The starting design was a 112-residue nanobody set against a bacterial arylsulfatase.

Target sequence: MTGLTLLHTSPVHVPVFDALRDQTHPGAVLRHLVVPELLDRARELGSEAVAGQVREVLEGVRGPVLVTCSTVGAVAESLGPLLGVPVSRVDRPMAAEAVRLGPRIVVLAAVESTLGPTGELIAQEAAGRPVRVRGRLVDGAWERFEAGDGDGYLEVVARAAEAVEDADVIVLAQASMAGAARLARTRVPVLSSPAAGLAAALLGGHTG

Starting nanobody: EVQLVESGGGLVQAGGSLRLSCVASGITISHDVMAWYRQPPGNERDWVATIYRDKTAYADSVKGRFTVSRDNAKNTLYLQMNSLEPEDTATYYCWDVNRQIWGQGTLVTVSS

This is the structural model for those sequences.
Amino acid sequence: MTGLTLLHTSPVHVPVFDALRDQTHPGAVLRHLVVPELLDRARELGSEAVAGQVREVLEGVRGPVLVTCSTVGAVAESLGPLLGVPVSRVDRPMAAEAVRLGPRIVVLAAVESTLGPTGELIAQEAAGRPVRVRGRLVDGAWERFEAGDGDGYLEVVARAAEAVEDADVIVLAQASMAGAARLARTRVPVLSSPAAGLAAALLGGHTG
Amino acid sequence: EVQLVESGGGLVQAGGSLRLSCVASGITISHDVMAWYRQPPGNERDWVATIYRDKTAYADSVKGRFTVSRDNAKNTLYLQMNSLEPEDTATYYCWDVNRQIWGQGTLVTVSS
Repeated sequence: MTGLTLLHTSPVHVPVFDALRDQTHPGAVLRHLVVPELLDRARELGSEAVAGQVREVLEGVRGPVLVTCSTVGAVAESLGPLLGVPVSRVDRPMAAEAVRLGPRIVVLAAVESTLGPTGELIAQEAAGRPVRVRGRLVDGAWERFEAGDGDGYLEVVARAAEAVEDADVIVLAQASMAGAARLARTRVPVLSSPAAGLAAALLGGHTG
Repeated sequence: EVQLVESGGGLVQAGGSLRLSCVASGITISHDVMAWYRQPPGNERDWVATIYRDKTAYADSVKGRFTVSRDNAKNTLYLQMNSLEPEDTATYYCWDVNRQIWGQGTLVTVSS
């Protein structure tokens, strides 16, 4: 009965989260909102510039919201009190796990606009616990993603993960990168956001 | 090497109980999304239960009869199965959703 609204900035996430729902919580109702221009604007103008549009897109939503875009996640979460519904970002459980596995945390991103928000999220989850967070932009990855070359995108991300040194954990900052975790040949744990983020939103009882 | 190994299957009479274990090695599963699936003979794998931290969800066909839990100190996932019915006969698998790793399976046979 409880529905969960997902706010995406790419249509590629819809089948990913539907499949995860089918695999782990069949029968849960997912409602997908896909607004690609949010990411485009946030990358050009900064994430705070999209707050008004995020508010408009989520106006009238009556249940909990899960935001799957790492660039706009913090802005969207900040709007929860104004909107009167719980709004959470998909990457928060991943950030908490990274802190547990740390202290040496490497964040991989395909778009630079994700590095700041992801680093801040990890700092929030650390809650004063010492961690060392290093951000790294994966050159050429986003161009492949935008060109529809999903396999090439994940392979480039996986190769970048394999090249990481002096790390206790690798964080794949963007939900789109999740498949690279399976491709990367490394002993370092490689974390992604979709499975844990969806489970936290569905199993955490956001119906109340 | 990374493995999930199920155990505790066997032959049980209808109405009986059985507890399955899934022991993880080479990885820590304490904060992963974990699931139990079952594959009845000649059929596809069906979802049974999911656990994340202290929260659980169950397939309607097993709700109230099965309980998933885990012991983080032992790196082990459990499935307690009560009031077993012949329709529960299947090979049971544990699955680490985050890492996309399946166990090898353990056979449960419920006799009428």

With each chain numbered sequentially rather than by an antibody scheme, the nanobody's CDR1 met target E97, R100 and A199. CDR2 lay across target T24, H25 and the stretch from A196 to G204, while CDR3 reached Q23, T24 and R182. Framework residues Y37 and W47 joined in around target Q23 to P26. All structures and binding effects here come from computation, not measurement. Each variant was built on the best design so far, the baseline, and mutations always refer to the nanobody.

H31F replaced a CDR1 histidine that packed against target E97 and R100 and hydrogen-bonded to the latter. It produced tighter predicted binding and became the baseline. Phenylalanine kept both packing contacts without the hydrogen bond, suggesting that a broad nonpolar ring was worth more here.

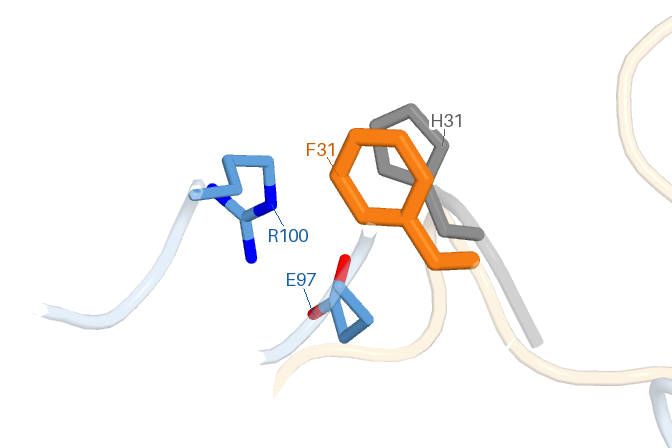
H31F beside target E97 and R100, with the old side chain gray, the new one orange and target residues blue. Each close-up shows one of several predicted models, with close polar atoms joined by dashes; a bond that most other predictions lack is treated as absent in the text.

S30D and R99N changed residues that only grazed target R100 and R182, respectively. Predicted binding showed a gain, and both were kept. D30 found no steady partner and N99 still only brushed R182. Less positive charge near two target arginines may have helped, though neither mutation was tested alone.

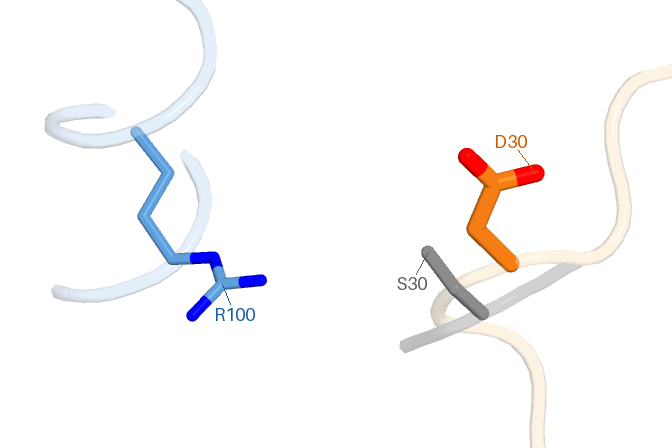
S30D beside target R100.

Y52G removed the CDR2 ring lying on target A196, A199 and A200, while Q100W replaced a CDR3 glutamine resting against target R182. The pair fell far short of the baseline in predicted binding, with no reliable pose. Lost cover over the alanines and added bulk in CDR3 were both plausible causes.

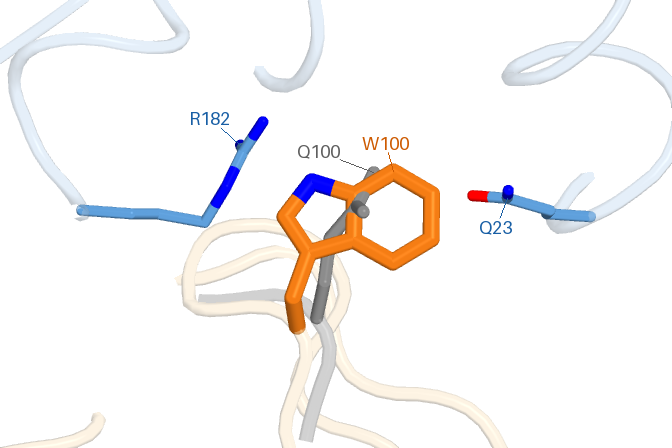
Q100W laid onto the earlier pose, with target Q23 and R182.

T50H and R53L altered CDR2, where T50 touched target T24 and hydrogen-bonded to its backbone, and R53 formed a salt bridge with target E97. The result was much weaker predicted binding and an uncertain placement. Histidine may have crowded T24, and leucine could not have kept the salt bridge.

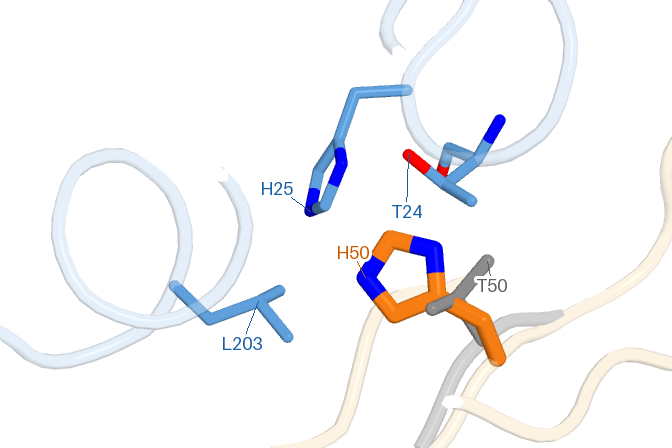
T50H laid onto the earlier pose, with target T24, H25 and L203.

Y52H put histidine in place of the tyrosine spanning the three target alanines. Modelled binding showed a loss against the baseline. H52 still reached A196 and A199 but not A200, so a smaller, more polar ring seemed to cover this nonpolar helix face less well.

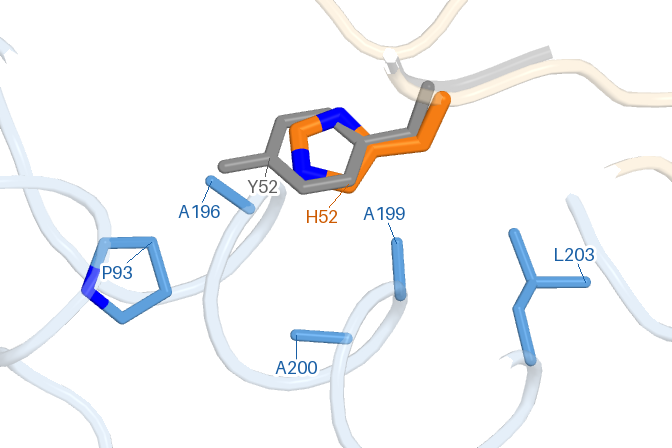
Y52H with target P93, A196, A199, A200 and L203.

T50V removed the hydroxyl bonded to target T24, and N99Y enlarged a residue at the fringe of target R182. This variant underperformed the baseline in predicted binding. V50 touched T24 and L203, while Y99 touched A181 and hydrogen-bonded to the backbone of V190. Nanobody V97 gained target A195, and Q100 traded its R182 contact for a hydrogen bond to Q23. New contacts evidently did not guarantee a better fit.

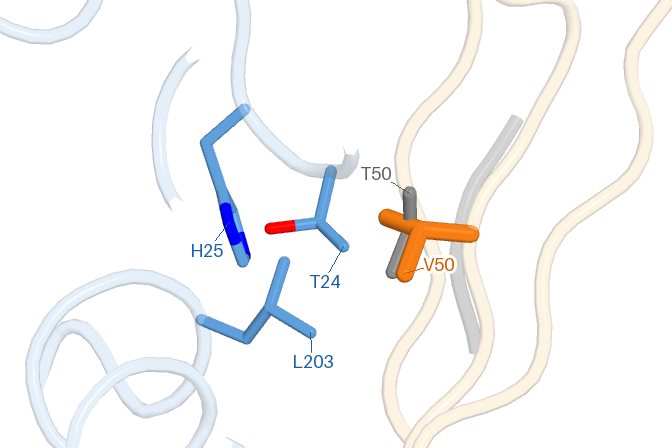
T50V with target T24, H25 and L203.

T50A and R53H revisited the threonine bonded to target T24 and the arginine paired with target E97. They produced tighter predicted binding and were both carried forward. A50 still touched T24, while H53 had no steady contact. Around target Q23, nanobody W47 gained a backbone hydrogen bond as Y37 lost one, W95 gained a hydrogen bond, and V97 shifted over from T24. A smaller residue at 50 may have let this face settle differently, although the two mutations were not separated.

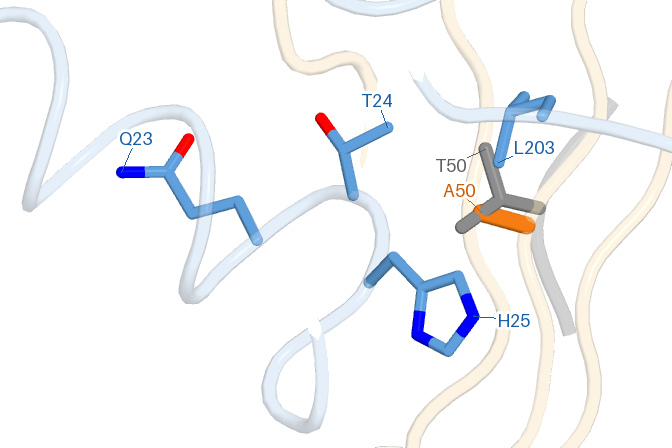
T50A with target Q23, T24, H25 and L203.

Q100W, this time alone, replaced a glutamine that now hydrogen-bonded to target Q23 as well as touching R182. Predicted binding showed a large loss, and no dependable pose emerged. Tryptophan was probably too bulky to stand in for a slim polar side chain between those residues.

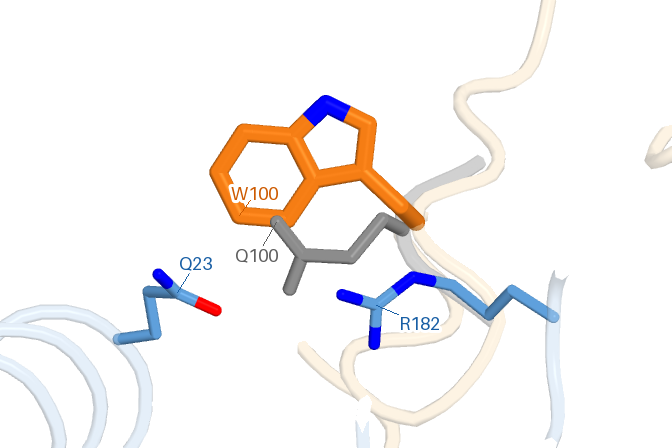
Q100W laid onto the earlier pose, with target Q23 and R182.

F31S removed a ring that by now nestled among target P93, M94, E97, L191 and A196, and A50T restored threonine against target T24. The pair ranked below the baseline in predicted binding. S31 hydrogen-bonded to E97 and R100 but lost the nonpolar contacts. T50 regained its backbone hydrogen bond, Y37 and V97 returned to their earlier partners, and W47 and W95 lost their bonds to Q23. That reversal suggested position 50 governed the arrangement around Q23, though either mutation could explain the loss.

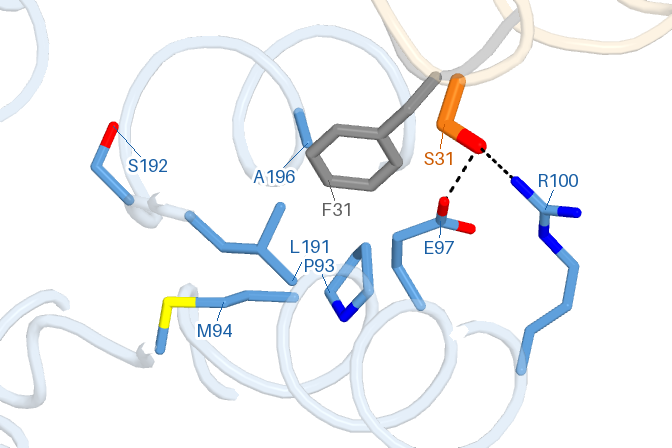
F31S with target P93, M94, E97, R100, L191, S192 and A196.

D54G changed a CDR2 aspartate with no steady target contact. It produced far weaker predicted binding and left the pose unresolved. Contacts did not explain this; the aspartate may have helped shape the loop, which glycine would loosen.

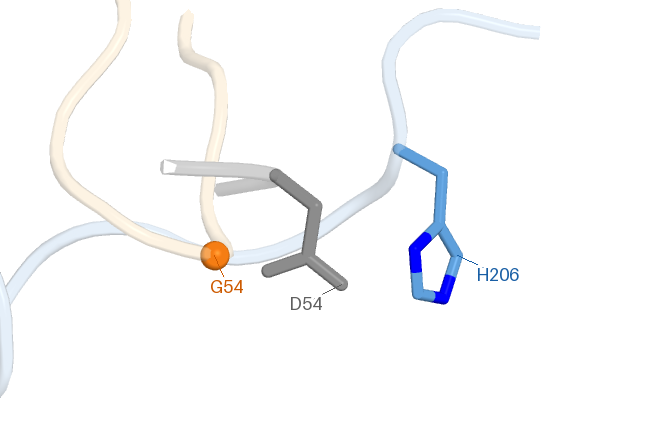
D54G laid onto the earlier pose, with target H206.

Y52I offered target A196, A199 and A200 a branched aliphatic side chain instead of tyrosine. Computed binding dropped steeply, with no convincing pose. Being hydrophobic was apparently not enough, and the tyrosine's reach and flat shape probably mattered.

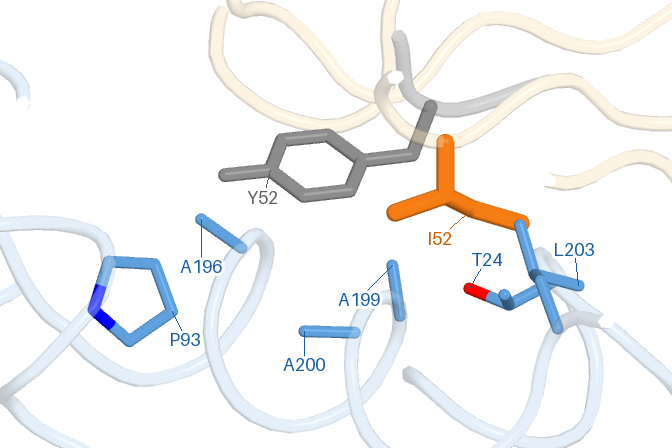
Y52I laid onto the earlier pose, with target T24, P93, A196, A199, A200 and L203.

T56V changed a CDR2 residue that skimmed target L203, and W95R replaced the CDR3 tryptophan that lay against target Q23 and hydrogen-bonded to it. The variant trailed the baseline badly in predicted binding and could not be placed reliably. Exchanging a well-engaged ring for a flexible charge seemed the likelier cause, but was not isolated.

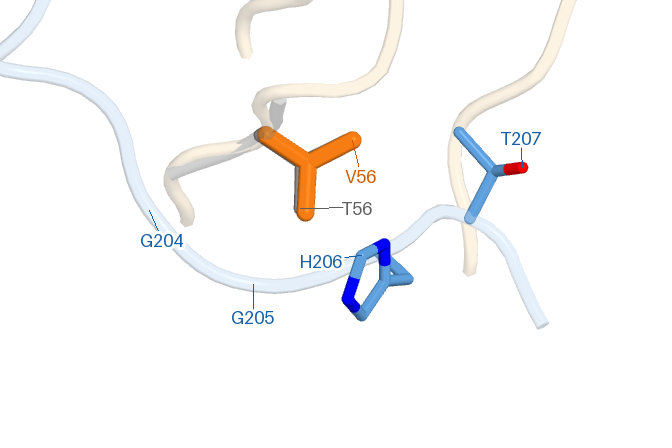
T56V laid onto the earlier pose, with target G204, G205, H206 and T207.

D54L and N99Q changed two peripheral residues, the first without a steady contact and the second just brushing target R182. They produced much weaker predicted binding and no settled pose. Contacts again offered no explanation, though the result fitted a structural role for D54.

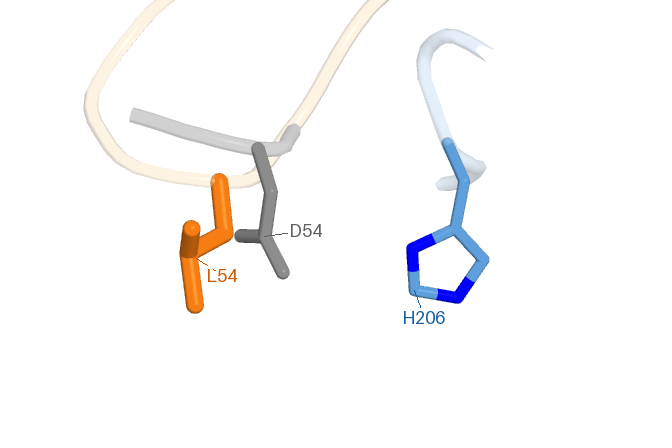
D54L laid onto the earlier pose, with target H206.

F31L and Y52D replaced the rings covering the target's P93 and M94 patch and its three alanines, respectively. Modelled binding showed a large loss, with no trustworthy placement. Leucine offered less surface, and aspartate would have pressed a charge against nonpolar residues.

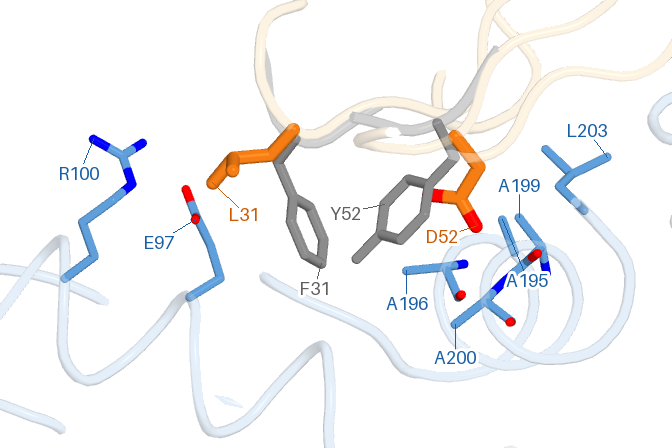
Y52D and F31L laid onto the earlier pose, with target E97, R100, A195, A196, A199, A200 and L203.

F31V shrank the ring on that same P93 and M94 patch, while K55L replaced a CDR2 lysine lying against target L203. The pair came in far below the baseline in predicted binding. L55 touched L203 and G204, but V31 kept only E97. The uncovered patch was the likelier cause, though K55L may have contributed.

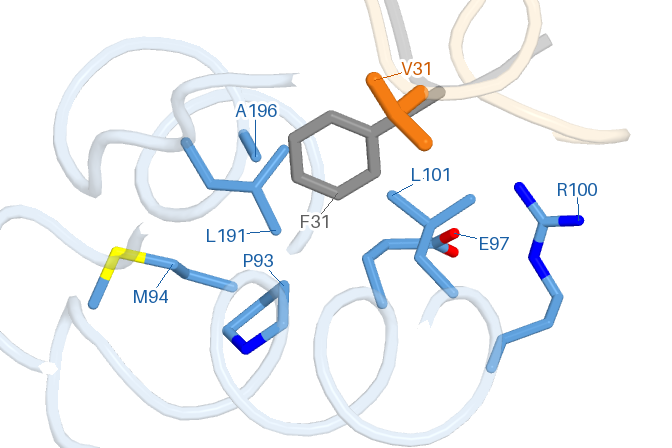
F31V with target P93, M94, E97, R100, L101, L191 and A196.

V33T added a hydroxyl where CDR1 sat on target A195 and A199, and T56A trimmed the threonine at the edge of target L203. The outcome was far weaker predicted binding, without a reliable pose. A polar group may have been unwelcome against the alanines, or CDR2 may have needed its threonine.

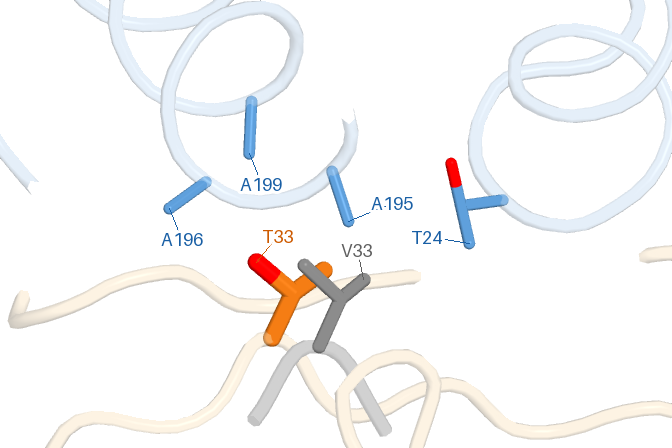
V33T with target T24, A195, A196 and A199.

V33W put tryptophan in place of that valine on target A195 and A199. Predicted binding fell sharply, and the pose was again uncertain. So close to the helix, there was probably no room for a large ring.

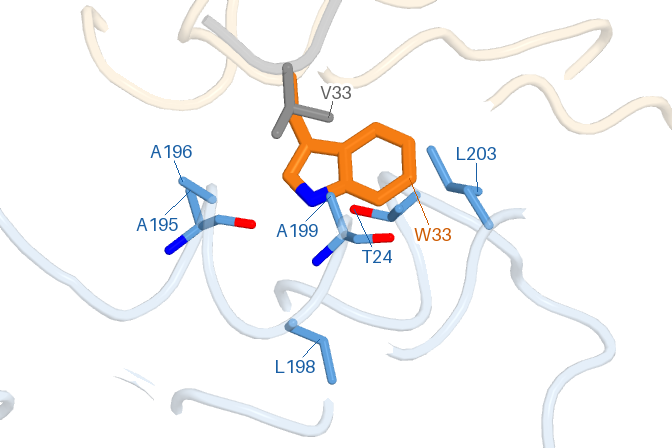
V33W laid onto the earlier pose, with target T24, A195, A196, L198, A199 and L203.

The best design overall carried S30D, H31F, T50A, R53H and R99N. Its predicted binding was far better than the start's, with a confidently modelled interface. In that model, D30 formed a salt bridge with target R100, despite lying near the like charge of E97.

Final nanobody: EVQLVESGGGLVQAGGSLRLSCVASGITIDFDVMAWYRQPPGNERDWVAAIYHDKTAYADSVKGRFTVSRDNAKNTLYLQMNSLEPEDTATYYCWDVNNQIWGQGTLVTVSS

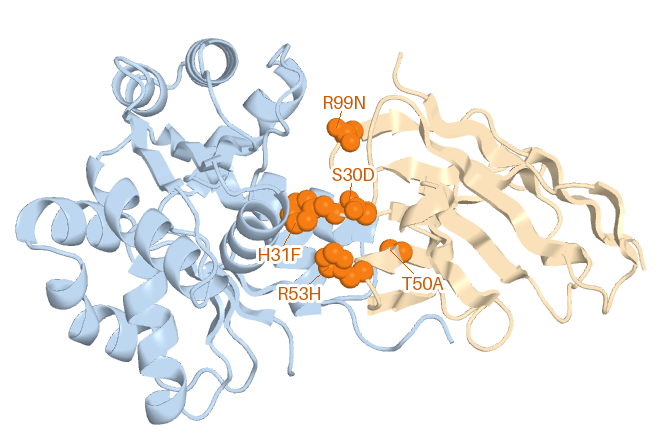
The final complex, with the target pale blue, the nanobody pale orange and side chains that differ from the start as orange spheres.

For this target, the predictions favored aromatic cover on two largely nonpolar patches: nanobody F31 over target P93, M94, L191 and A196, and Y52 over A196, A199 and A200. They favored compact nonpolar residues where the surfaces came close, with V33 against target A195 and A199 and A50 against T24. Target Q23 was best served by hydrogen bonds from nanobody W47, W95 and Q100. At the rim, the favored combination was an aspartate at 30 and an asparagine rather than an arginine at 99, while the salt bridge from 53 proved dispensable.

The predictions argued against shrinking either ring, adding bulk at nanobody positions 33, 50 or 100, and putting polar groups on the alanine face. They also favored leaving D54 alone, even though it had no steady hold on the target.